Fitting a minibinder to a bacterial YbhB/YbcL family protein

The surface this binder covers is made mostly of loops, where glycines, prolines, cysteines and a phenylalanine lie alongside a few positively charged side chains. It belongs to a bacterial Raf kinase inhibitor-like protein of the YbhB/YbcL family. All structures here are predicted, and every verdict on binding is computed from them rather than measured.

The target sequence is: MNISSPAFRDNGSIPAKYTCDGANTNPPLAFAGVPQNAKSLALVVDDPDAPGGTFDHWIVWNISPSATNIAEGQPPQGVGGRNGFGKSGYGGPCPPSGEHRYQFRVYALDATLNLPASSSKADLEKAMNGHISAQAQMVGRYRRGS

The starting minibinder, 68 residues long, is: MRRHLERLKRADPELFEELFRLVKEAIKEGKSKEQIVYVMFAFIIMNFKVEMSEEELEELYDEIKEAV

Predicted starting complex, target first:
Amino acid sequence: MNISSPAFRDNGSIPAKYTCDGANTNPPLAFAGVPQNAKSLALVVDDPDAPGGTFDHWIVWNISPSATNIAEGQPPQGVGGRNGFGKSGYGGPCPPSGEHRYQFRVYALDATLNLPASSSKADLEKAMNGHISAQAQMVGRYRRGS
Amino acid sequence: MRRHLERLKRADPELFEELFRLVKEAIKEGKSKEQIVYVMFAFIIMNFKVEMSEEELEELYDEIKEAV
């Protein structure tokens, strides 16, 4: 299983368009090698370099296992979780200083999840426990003013 | 003195109430001041389109905490 973006390379710079310095819209993503037994996908984007601990930017579950991509500015069909801004949906990189890593993680699950909208990342991780068939990650980097 | 709180509330009362609620809930959940100040920084950049210094954000945090 693999996750990539046509907009930036793994460990590459996230274009400002997808950040607080631009339009703050979701980047395009592509998924490959999803297991045939997958019943749903989950997507988690967070910043492990944030002051005071990991900051959650985007949380979505119950995405169709047949989804091959997410177009830029087009939220996927699925259930949105509560990000660090207290909202569902994408919130772009906005590091207060330095360059931060942004982890784009996709999970293939052997079930759909009965988890209420606006549940936290912690709730999602608990619900996924025992259901993860495959997972993949890519990292984008961002420094304010790039 | 509540200059930062009043400035943001005057600029956009609805966004301010959202920020106020977010900070209050984070305090009740036991999040650290450092985590809350970061959340405030990012929220304010993204919604109010201003960049507050760390010192200003810490003052705003104190103002909100006193207002509860």

The binder lays helix 3 across this surface, with further contacts from helix 2 and a loop. Each step makes swaps in the baseline, the best design so far, and they are carried forward only if the prediction improves.

The first step combines K9→I, away from the interface in helix 1, with I45→V in helix 3, where I45 rests against the target's C20 and C94. The change seems to do little to predicted binding, and the baseline stands. V45 reaches the same cysteines, suggesting that a slightly smaller side chain is tolerated, while contacts elsewhere are both gained and lost.

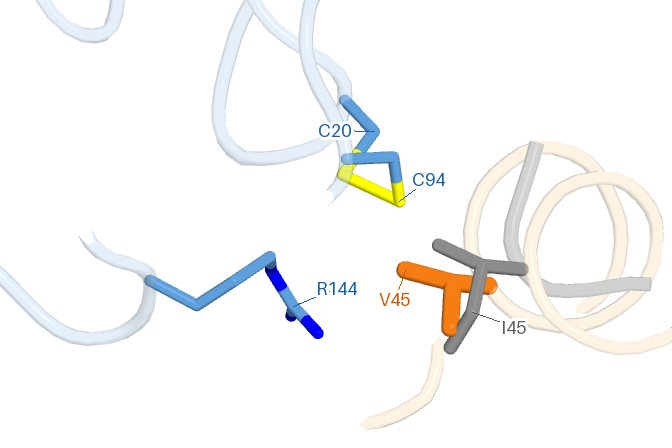
I45→V is shown with the old side chain in gray, the new one in orange, and target residues C20, C94 and R144 in blue. Dashes in these pictures mark polar contacts in a single prediction; the text goes by what most predictions agree on, which may be fewer bonds.

Step 2 pairs Q35→N with E55→K. The binder's Q35, in helix 3, hydrogen-bonds to the backbone of target G52, while its E55, in helix 4, has no lasting contact. The swaps leave the predicted hold looser than the baseline's. The variant cannot be placed reliably, though asparagine may be too short for that hydrogen bond.

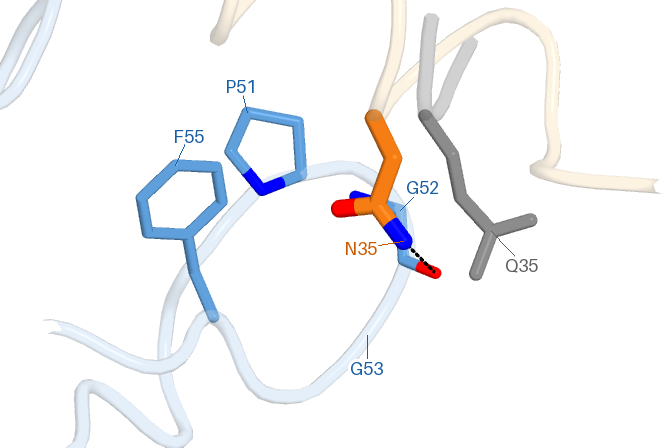
Q35→N is shown beside target P51, G52, G53 and F55.

Step 3 makes F41→L and I45→W in helix 3, where F41 lies against target P96 and I45 against the cysteines. This binder is predicted to engage less tightly than the baseline, and its position is uncertain. Losing a ring at 41 or crowding the cysteines with tryptophan could each be responsible.

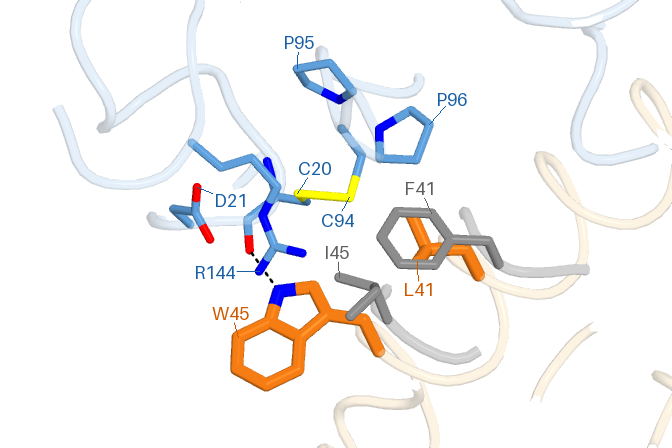
I45→W and F41→L appear with target residues including C20, C94 and P96.

Step 4 tries V39→Y and F41→W, replacing helix 3 residues that touch target F55 and P96, respectively. The change seems to hurt predicted binding. No dependable arrangement emerges, perhaps because the larger rings keep the helix from settling onto the surface.

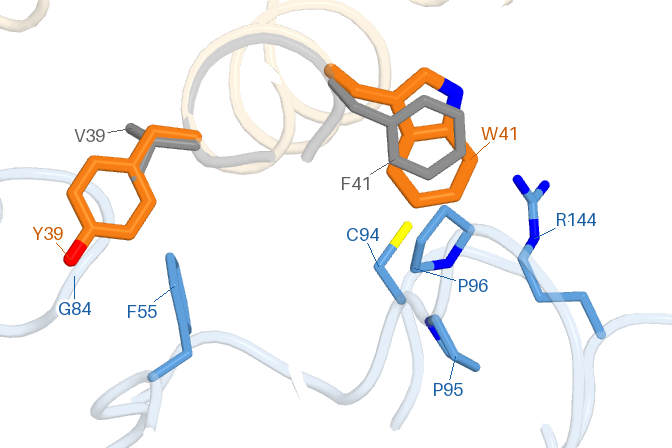
F41→W and V39→Y are drawn with target residues including F55 and P96.

Step 5 joins F41→W, again opposite target P96, to Y38→N. The binder's Y38, also in helix 3, nestles among target A50, P51, F55 and P96. The pair loosens the modelled hold relative to the baseline and yields no trustworthy complex. A small polar side chain probably cannot fill the tyrosine's place, although W41 may share the blame.

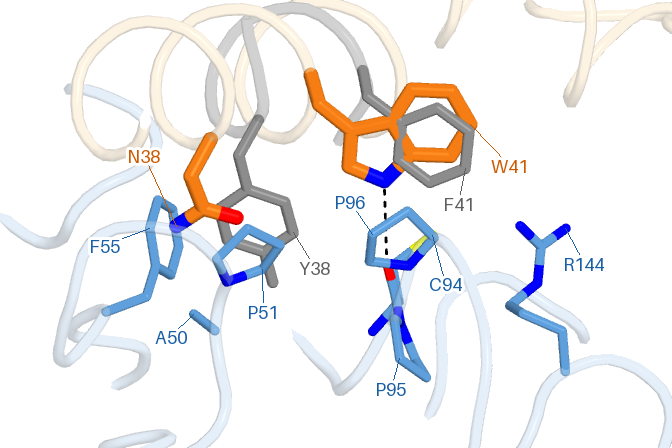
Y38→N and F41→W appear among target residues including A50, P51, F55 and P96.

Step 6 combines Y38→K, at that same site, with L22→F in helix 2, where leucine touches target F85. The variant is expected to bind less tightly than the baseline. Its contacts cannot be read with confidence, but burying a charge among the largely nonpolar neighbours of position 38 would plausibly be costly.

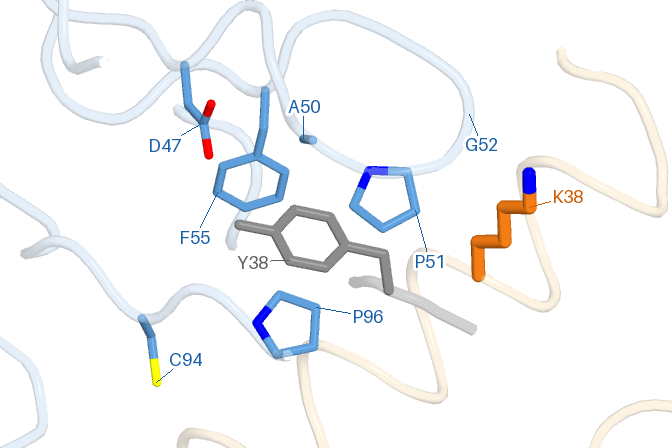
Y38→K is laid onto the earlier design's pose, near target D47, P51, F55 and P96.

Step 7 alters the same contacts with L22→N and Y38→I. These swaps also appear to weaken predicted binding, and the placement is unresolved. Hydrophobicity alone may not replace the tyrosine ring, though putting a polar residue beside target F85 is another possible cause.

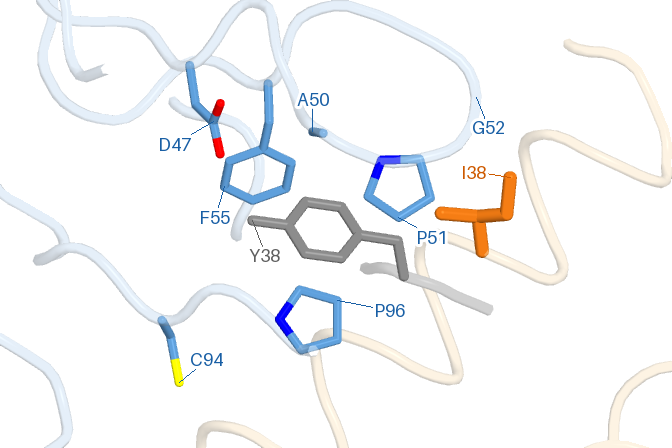
Y38→I is overlaid on the earlier design's pose, with target A50, P51, F55 and P96 nearby.

Step 8 makes Q35→V and F41→Y, opposite target G52 and P96. The predicted hold stays about as it was, so neither swap is kept. V35 still touches G52 but has no side-chain hydrogen bond to offer, while Y41 lies against target C94 and P96 and hydrogen-bonds to R144. The gain may offset the loss.

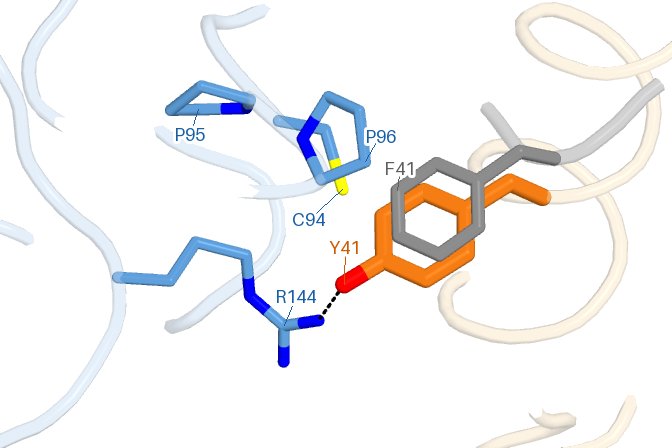
F41→Y is shown with target C94, P95, P96 and R144.

Step 9 introduces L5→I in helix 1 and E25→R in helix 2, where neither old residue keeps contact with the target. This binder is predicted to engage more tightly and becomes the baseline. Its V39 now also reaches target F85, but I5 makes no contact, and R25 sits near target R82, a like charge that should repel it. The contacts do not readily explain the gain.

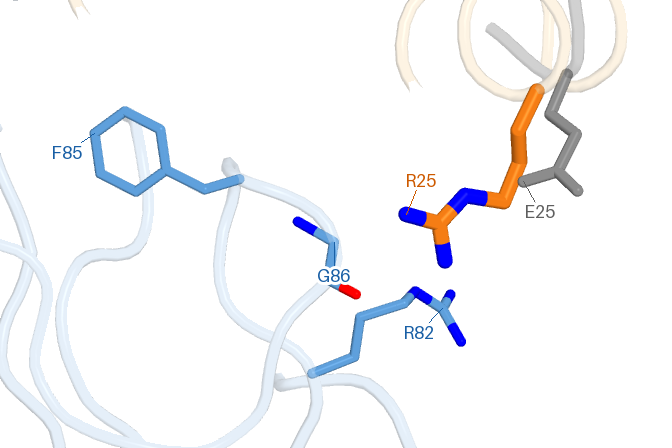
E25→R is shown near target R82, F85 and G86.

Step 10 tries E29→Y and E51→A. E29, in helix 2, only grazes target R82, while the loop residue E51 forms a salt bridge with target R144. The change seems to hurt in the prediction and is dropped. Neither new residue holds a contact, so the missing bridge is a possible cause, despite added packing from the binder's F41 and Y61.

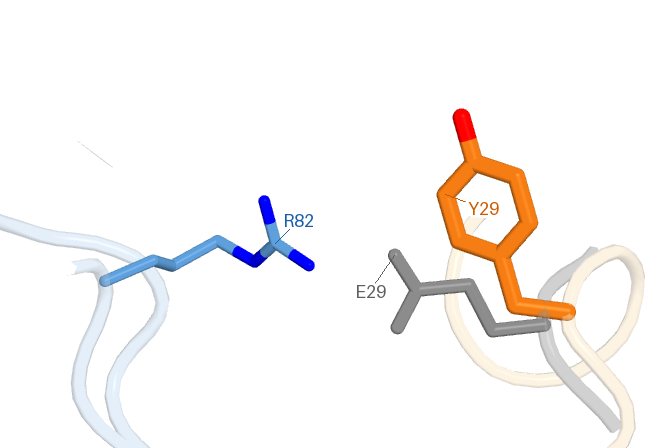
E29→Y is drawn with target R82.

Step 11 brings Q35→L and F41→L to the contacts with target G52 and P96. The computed hold is far looser than the baseline's, with no reliable placement. Since valine at 35 was tolerated alongside an aromatic 41, suspicion falls on the lost ring, although leucine may also fit poorly at 35.

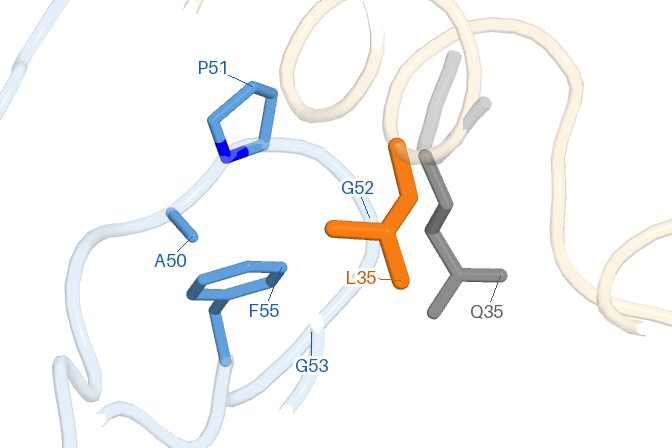
Q35→L appears beside target A50, P51, G52, G53 and F55.

Step 12 makes E18→L and R25→E in helix 2. E18 forms a salt bridge with target K87, and R25 lies near target R82. The variant is predicted to bind less tightly than the baseline. Neither replacement keeps a target contact, and the cost could come from breaking the bridge, undoing the earlier swap at 25, or both.

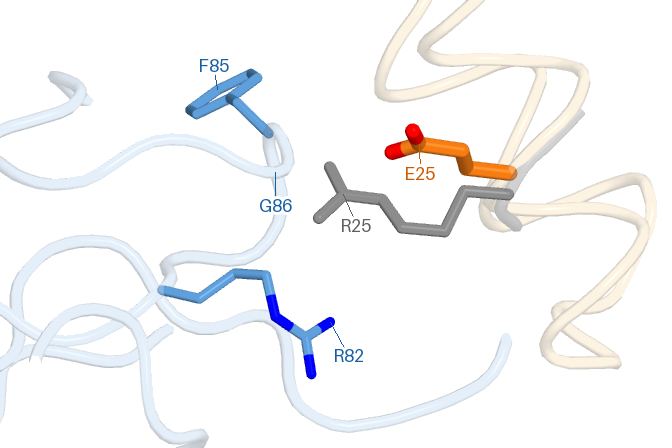
R25→E is shown near target R82, F85 and G86.

Step 13 combines A26→Y in helix 2 with F43→W in helix 3. A26 has no stable contact, and F43 merely brushes target F85 and K87. The change seems to help predicted binding, and both swaps enter the baseline. Y26 lies against target G84 and hydrogen-bonds to its backbone, a plausible source of the gain, since W43 still only skims F85. The binder's E18 and E51 lose their salt bridges, so these appear dispensable in this setting.

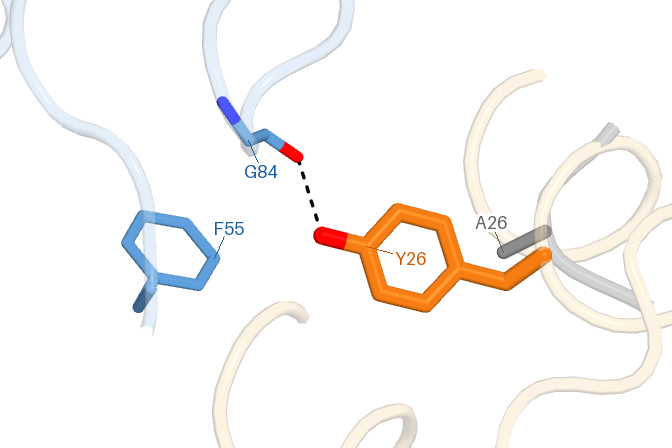
A26→Y is drawn with target F55 and G84.

Step 14 tries L22→R and E34→Q. L22 rests on target F85, and E34, in helix 3, on target P51 and G52. The swaps leave the predicted hold far looser than the baseline's. No clear binding arrangement remains, possibly because a charged arginine suits the nonpolar contact with F85 poorly.

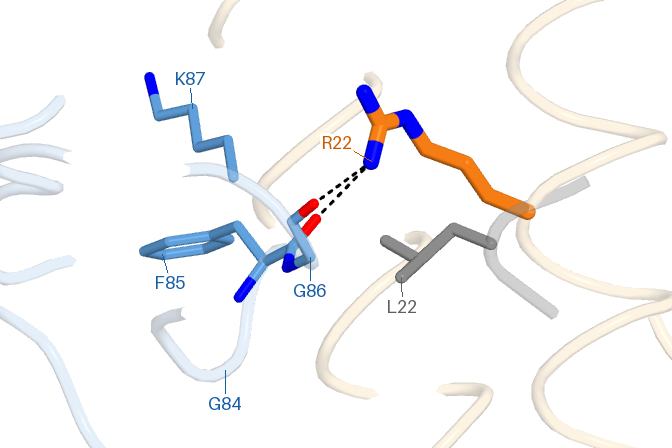
L22→R appears beside target G84, F85, G86 and K87.

Step 15 makes L22→W and Y26→V, at the contacts with target F85 and G84. This binder is expected to engage far less tightly than the baseline. W22 touches F85 and hydrogen-bonds to its backbone, but V26 no longer reaches the target. Losing the tyrosine probably matters, although the bulk of W22 may also disturb the fit.

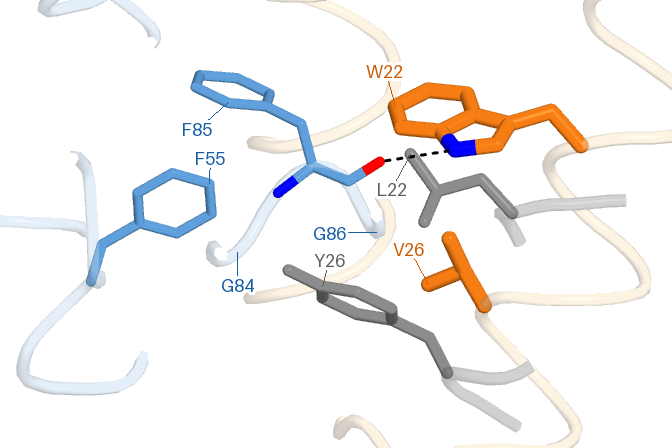
L22→W and Y26→V are shown with target F55, G84, F85 and G86.

Step 16 pairs L22→A, opposite target F85, with E34→M, opposite target P51 and G52. The change appears to hurt predicted binding greatly. A22 scarcely reaches F85, the binder's V39 loses it too, and M34 retains only P51. Thinner packing around F85 is a likely reason, which new contacts, including a hydrogen bond from the binder's W43, do not seem to offset.

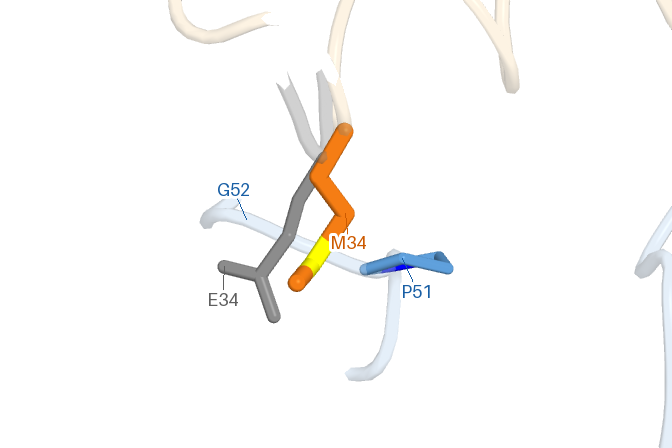
E34→M is drawn beside target P51 and G52.

Step 17 makes I45→L and M46→I in helix 3. I45 touches target C20 and C94, and M46 touches target C20, F85 and G92. The pair leaves the predicted hold far tighter and joins the baseline. L45 rests on C20, and I46 on C20, N24 and F85. Elsewhere, the binder's Y38 gains packing and a hydrogen bond with target H100, and E18 regains its salt bridge. The altered branching may seat the whole helix better, though neither swap can be credited alone.

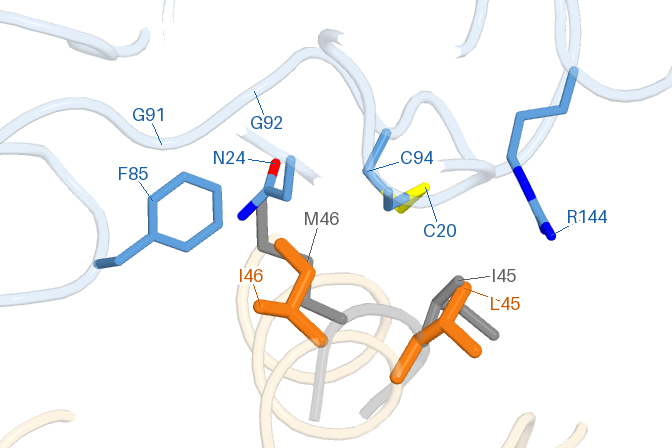
M46→I and I45→L appear among target residues including C20, N24, F85 and C94.

Step 18 tries L22→Y and I46→V. Both old residues touch target F85, and I46 also meets C20 and N24. The variant is predicted to engage far less tightly than the baseline and has no convincing placement. Valine may leave a gap, or tyrosine may crowd F85.

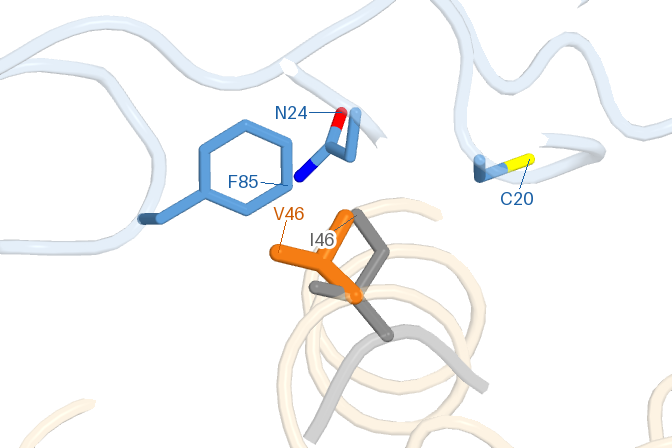
I46→V is shown with target C20, N24 and F85.

The best design overall is the one from step 17, carrying L5→I, E25→R, A26→Y, F43→W, I45→L and M46→I. Its interface is modelled with confidence, and it is predicted to bind far better than the starting design.

Its sequence is: MRRHIERLKRADPELFEELFRLVKRYIKEGKSKEQIVYVMFAWILINFKVEMSEEELEELYDEIKEAV

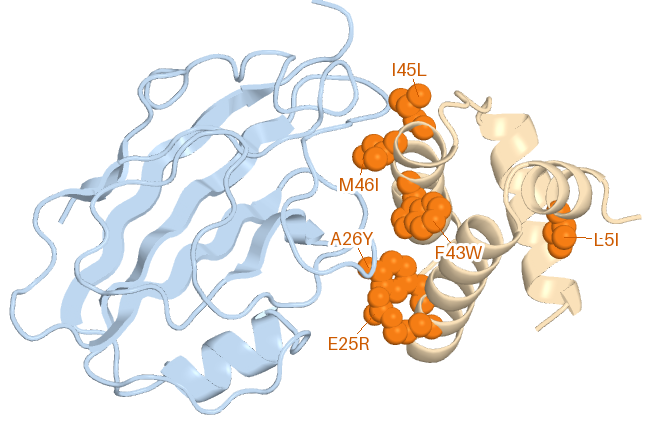
The final complex has the target in pale blue and the binder in pale orange, with side chains that differ from the start as orange spheres.

Against this target, the predictions favor a closely fitted, largely hydrophobic face on binder helix 3, though paired swaps make each single preference an inference. Tyrosine suits position 38, where it packs among target A50, P51, F55 and P96 and, in the final model, hydrogen-bonds to D47 and H100. Position 41 suits phenylalanine or tyrosine against target P96. Compact V39 and A42 lie against target F85, and the medium-sized aliphatic pair L45 and I46 covers target C20.

Around that core, the predictions favor leucine at 22 against target F85, and side chains that hydrogen-bond to the target's loop backbone: Y26 to G84, Q35 to G52 and W43 to F85. Glutamates at 18 and 51 complement target K87 and R144, while I5 and R25 are favored together for no clear reason. The predictions argue against replacing Y38, putting leucine or tryptophan at 41, adding large rings at 39 or 45, shrinking 26 or 46, and changing the size or polarity of L22.